# Mutating an antibody Fv against a DUF433 domain-containing protein

This site on the DUF433 domain-containing protein mixes acidic helices with loops bearing an arginine and several hydrophobic side chains. A binder has to cover the nonpolar surface while compensating any charged group it takes out of water.

Target sequence: MTFPRITIDPEVMGGAPCVRQSRVPVATLLAMMAEGMSVTDILTDLPFLDEEDLAEVLNFAADAVRDRAAR

Starting Fv: VH: QVQLVQSGAEVKKPGSSVKVSCKASGGYTSGLIFSWVRQAPGQGLEWMGGIISIFGTTNYAQKFQGRVTITADESTSTAYMELSSLRSEDTAVYYCARLPRFLLYLPDPTFDYLAIWGQGTTVTVSS VL: QSALTQPASVSASPGQSITISCTGTSSDVGYNDYVSWYQQHPGKAPKLLIFDVSIRISGVSHRFSGSKSGNTASLTISGLQAEDEADYYCASTTDSNKLVFGTGTKVTVL

All structures and binding outcomes here are predictions from a modelled interface, not measurements. Numbering is sequential along each chain. Binder residues are marked heavy or light, and unmarked residues belong to the target. Each variant is compared with the parent sequence, the best design up to that point.

## Heavy Y28S/D112N

Heavy Y28S/D112N is predicted to be harmful. The tyrosine lies against M37 and D41, whereas serine only grazes D41. Neutral asparagine gives up the aspartate's salt bridge to R23, and the heavy R98 bridge to D45 also disappears. Either mutation could be responsible.

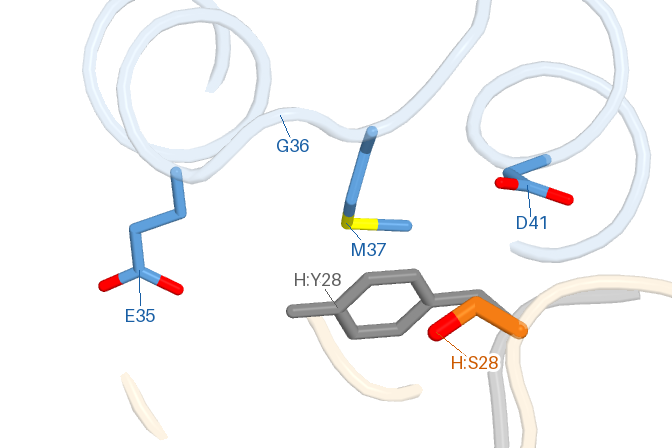
Heavy Y28S, old side chain gray and new orange, beside target E35, G36, M37 and D41 in blue. The close-ups each come from a single predicted structure, whose polar contacts are dashed; some don't hold up in repeat predictions, and the text doesn't count them.

## Heavy Y113D/light D52L

Heavy Y113D/light D52L gives a large predicted loss. The variant cannot be placed reliably, so its contacts are unknown. In the parent sequence, heavy Y113 covers P47 and light D52 pairs with the charge of R23, which leucine cannot do.

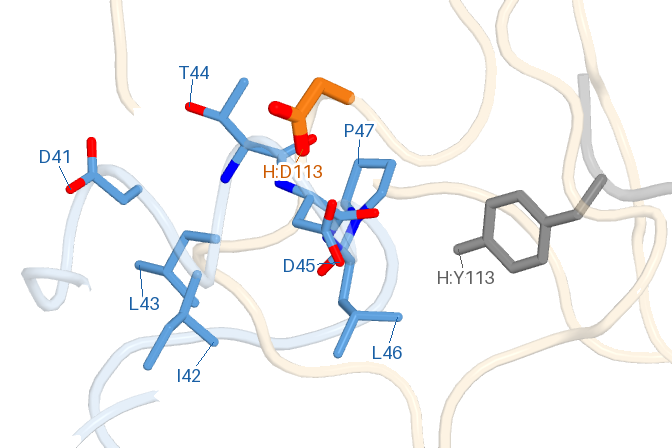
Heavy Y113D laid onto the parent's pose, near target residues D41 through P47.

## Heavy P100N/light I55M

With heavy P100N/light I55M, predicted binding is sharply reduced. The original proline rests on D45 and the isoleucine on S22 and F48. Removing proline may loosen CDR-H3, but there is no dependable pose to check that against.

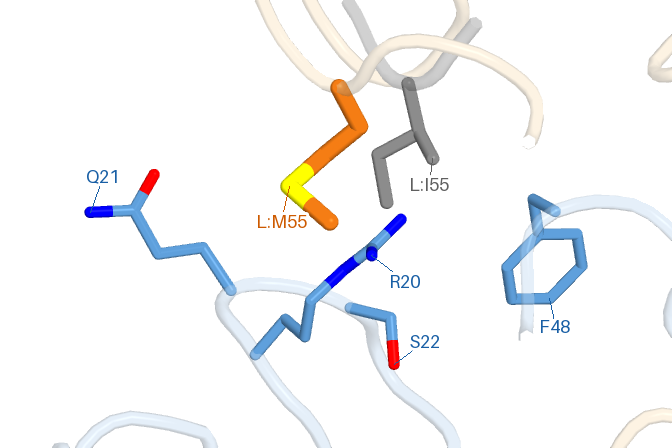
Light I55M with target R20, Q21, S22 and F48.

## Heavy Y113H/light S58A

Heavy Y113H/light S58A is predicted to be damaging. Histidine does not maintain the tyrosine's packing on P47, and the serine's hydrogen bonds to the P47 backbone give way to a glancing alanine contact. A looser hold on that target loop is the likely cost.

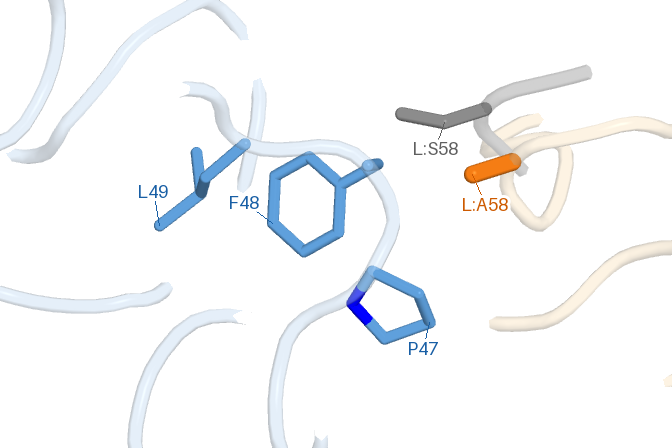
Light S58A beside target P47, F48 and L49.

## Heavy Y28L/light F51Y

A large predicted loss follows heavy Y28L/light F51Y. Leucine still meets M37 and D41, and the new tyrosine still meets F48. The backbone hydrogen bond to D41 goes, as does heavy Y113 packing on P47, but these changes hardly explain so large a drop.

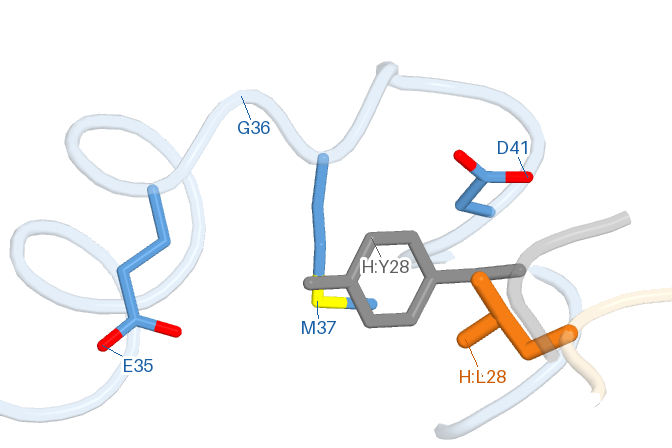
Heavy Y28L near target M37 and D41.

## Heavy Y28H/light F51L

Heavy Y28H/light F51L is predicted to be tolerated, with about no change, and the parent sequence stays. Histidine preserves packing on M37 and D41, leucine preserves it on F48, and heavy Y113 shifts from P47 to R23. Light position 51 apparently does not require an aromatic ring.

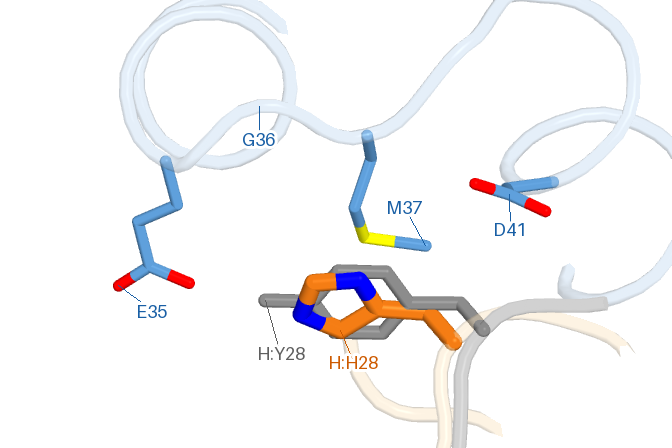
Heavy Y28H near target M37 and D41.

## Heavy Y105W/light I57R

Predicted binding is reduced by heavy Y105W/light I57R. The tyrosine fits against T28, A31 and M32 while hydrogen bonding to E35. Tryptophan loses that bond and the M32 contact, suggesting a poorer fit to this helix. Arginine retains the isoleucine's P47 contact, though its charge may also matter.

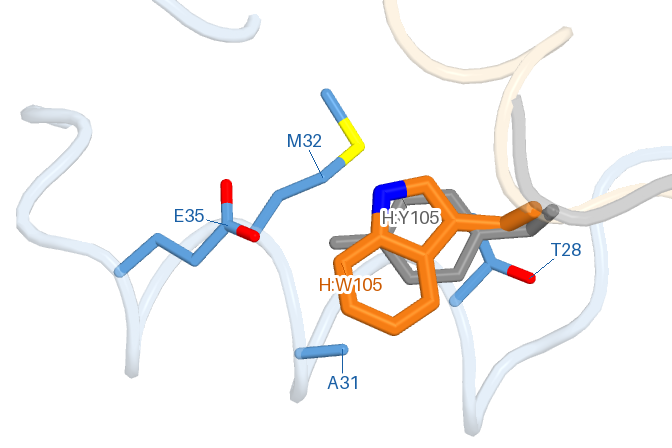
Heavy Y105W against target T28, A31, M32 and E35.

## Light Y34R/I57V

Light Y34R/I57V brings a predicted loss. Where tyrosine lies against R23, arginine puts a like charge, which probably repels it. The smaller valine still reaches P47, but heavy Y113 no longer does.

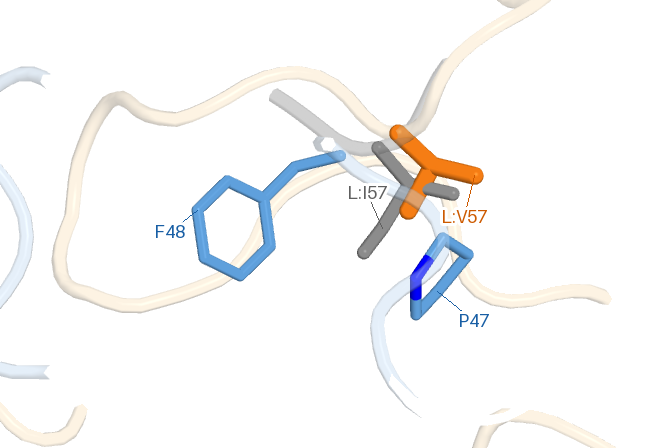
Light I57V beside target P47 and F48.

## Heavy I116Y/light F51W

Heavy I116Y/light F51W is predicted to be advantageous. Isoleucine scarcely reaches T44, while tyrosine packs against it and hydrogen bonds to its backbone. In the light framework, tryptophan extends the phenylalanine's F48 contact across S22, R23 and V24.

The added coverage seems to outweigh a lost salt bridge between heavy R98 and D45, although neither mutation can be credited alone. Both enter the parent sequence.

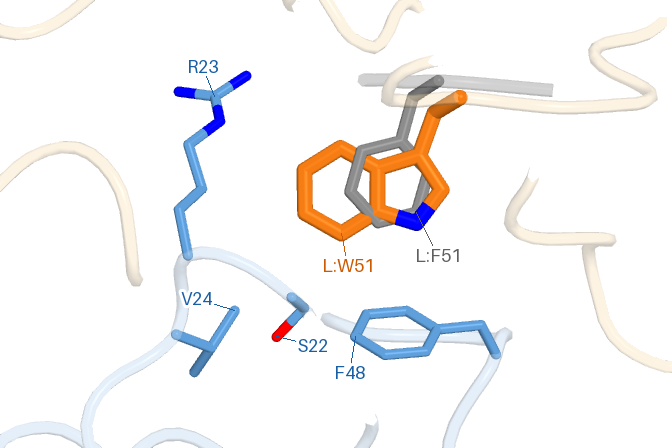
Light F51W with target S22, R23, V24 and F48.

## Heavy L106M/light Y34S

Heavy L106M/light Y34S is predicted to be very harmful. Methionine adds P25 to the leucine's M13 contact, but serine leaves R23 and the heavy D112 salt bridge breaks. The tyrosine ring may help position R23 for that bridge.

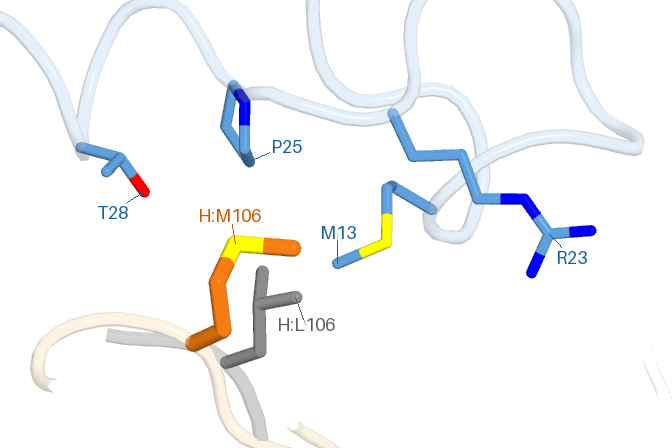
Heavy L106M among target M13, R23, P25 and T28.

## Heavy P100E/light R56M

For heavy P100E/light R56M, the predicted loss is large. No trustworthy pose emerges. The proline sits against D45, so glutamate could both repel that acid and relax the loop, while the original light R56 only brushes F48.

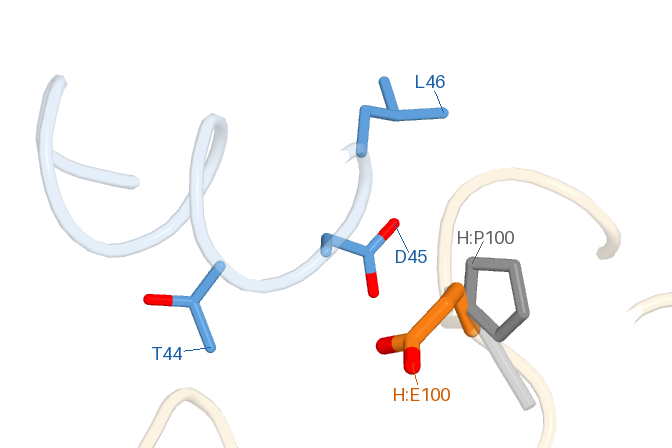
Heavy P100E near target T44, D45 and L46.

## Light Y34G/R56M

Light Y34G/R56M greatly reduces predicted binding. Methionine stays as marginal to F48 as arginine is. Glycine has no ring to lay against R23, and the heavy D112 salt bridge again disappears, consistent with a supporting role for the tyrosine.

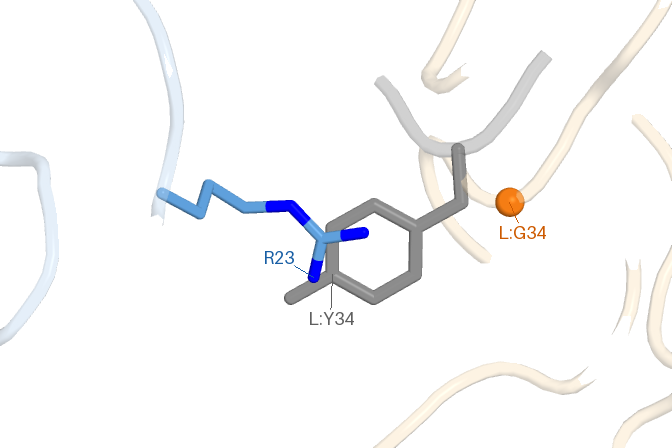
Light Y34G beside target R23.

## Heavy Y28K/Y105N

Heavy Y28K/Y105N is predicted to be damaging. Lysine keeps M37 but loses D41. Asparagine holds only T28, giving up A31, M32 and the E35 hydrogen bond. Neither seems to cover this surface as well as a ring does.

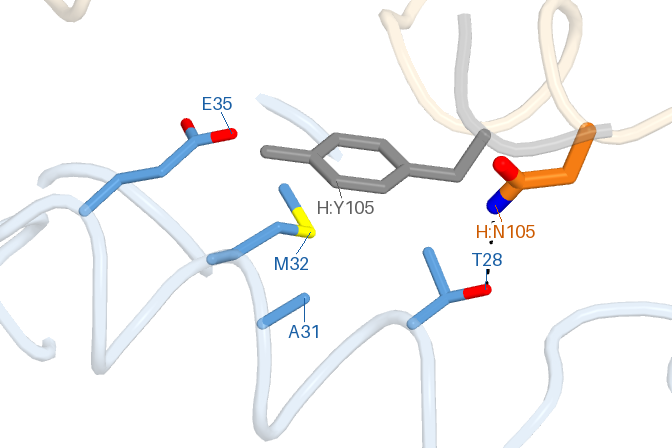
Heavy Y105N against target T28, A31, M32 and E35.

## Heavy T110S/light I55F

Heavy T110S/light I55F produces a steep predicted loss. In the current parent sequence, the threonine hydrogen bonds to R23. Serine loses that bond despite keeping a hydroxyl, perhaps because it is less constrained, and the heavy D112 bridge goes too. Phenylalanine keeps the isoleucine's contact with S22 but not F48.

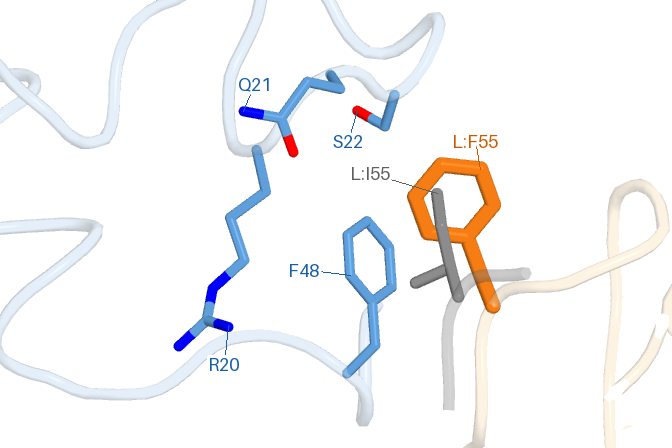
Light I55F with target R20, Q21, S22 and F48.

## Light D52G/I55S

Predicted binding is strongly reduced with light D52G/I55S. Glycine makes a backbone hydrogen bond to R23, and serine bonds to the Q21 and S22 backbone. These apparently cannot repay the loss of the isoleucine's F48 packing and the R23 salt bridges from light D52 and heavy D112.

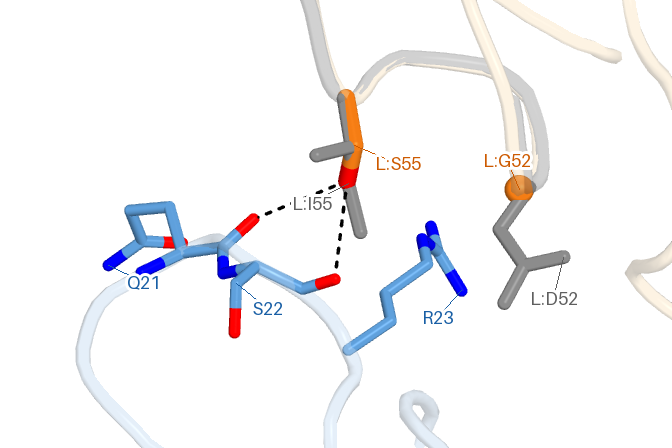
Light D52G/I55S near target Q21, S22 and R23, with the old binder laid onto the new pose.

## Heavy Y28W/Y113V

Heavy Y28W/Y113V yields a predicted gain, and both mutations are carried forward. Tryptophan keeps M37 and D41 and extends onto G36, where the lack of a side chain can let a flat ring approach closely. Valine gives up the tyrosine's packing on P47 and F48 and only skims R23. The broader ring may help, but the contacts do not show what valine contributes.

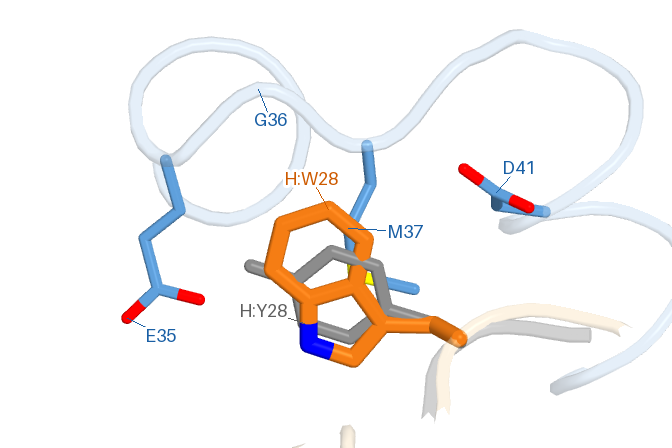
Heavy Y28W beside target E35, G36, M37 and D41.

## Heavy D112P/light Y34F

Heavy D112P/light Y34F is predicted to be severely damaging. Phenylalanine preserves ring packing on R23, but proline removes the salt bridge. Heavy T110 also loses R23 and heavy L106 loses M13, which suggests a wider disturbance of CDR-H3.

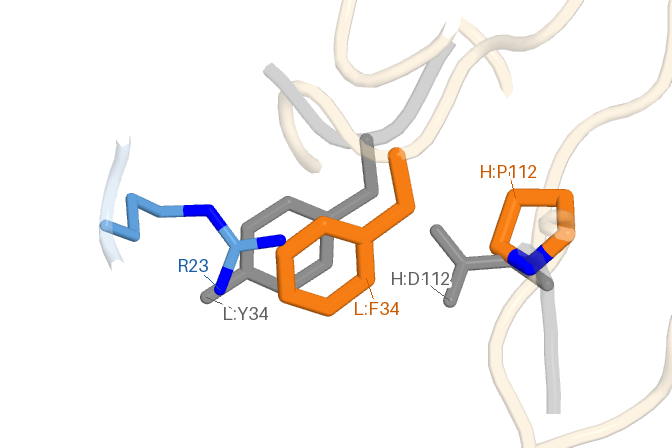
Heavy D112P and light Y34F around target R23.

## What the predictions favor

The best design carries heavy Y28W/Y113V/I116Y and light F51W. Its predicted binding is greatly improved over the start, with moderate confidence in the modelled interface.

Final Fv: VH: QVQLVQSGAEVKKPGSSVKVSCKASGGWTSGLIFSWVRQAPGQGLEWMGGIISIFGTTNYAQKFQGRVTITADESTSTAYMELSSLRSEDTAVYYCARLPRFLLYLPDPTFDVLAYWGQGTTVTVSS VL: QSALTQPASVSASPGQSITISCTGTSSDVGYNDYVSWYQQHPGKAPKLLIWDVSIRISGVSHRFSGSKSGNTASLTISGLQAEDEADYYCASTTDSNKLVFGTGTKVTVL

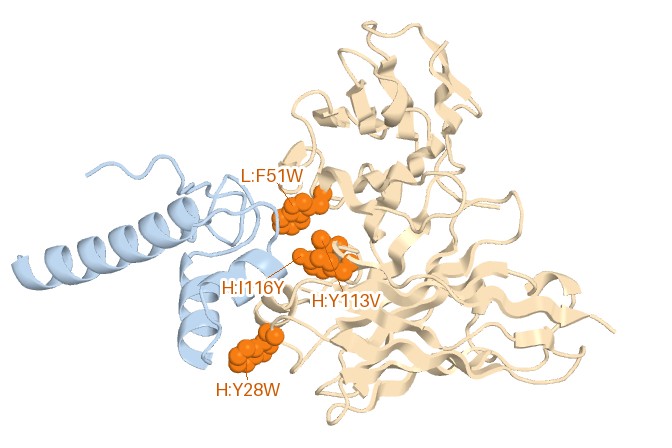
The whole final complex, target pale blue and binder pale orange, with side chains that differ from the start as orange spheres.

The predictions most consistently favor enclosing R23, with acids at heavy 112 and light 52, threonine at heavy 110 and tyrosine at light 34. Every variant that loses the heavy D112 salt bridge shows a predicted loss.

Along the helices, they favor rings: heavy W28 over G36, M37 and D41, heavy Y105 bonding to E35, and heavy Y116 bonding to the T44 backbone. Heavy R101 pairs with E35 and heavy F102 covers V24 and L46, though neither is varied. Around P47 and F48, the preferred design uses hydrophobic light W51, I55 and I57, with light S58 bonding to the backbone.

The predictions argue against positive charge beside R23, a small residue at light 34, replacing heavy P100, or trading the R23 salt bridges for backbone hydrogen bonds. Because all mutations come in pairs, each preference at a single position remains an inference.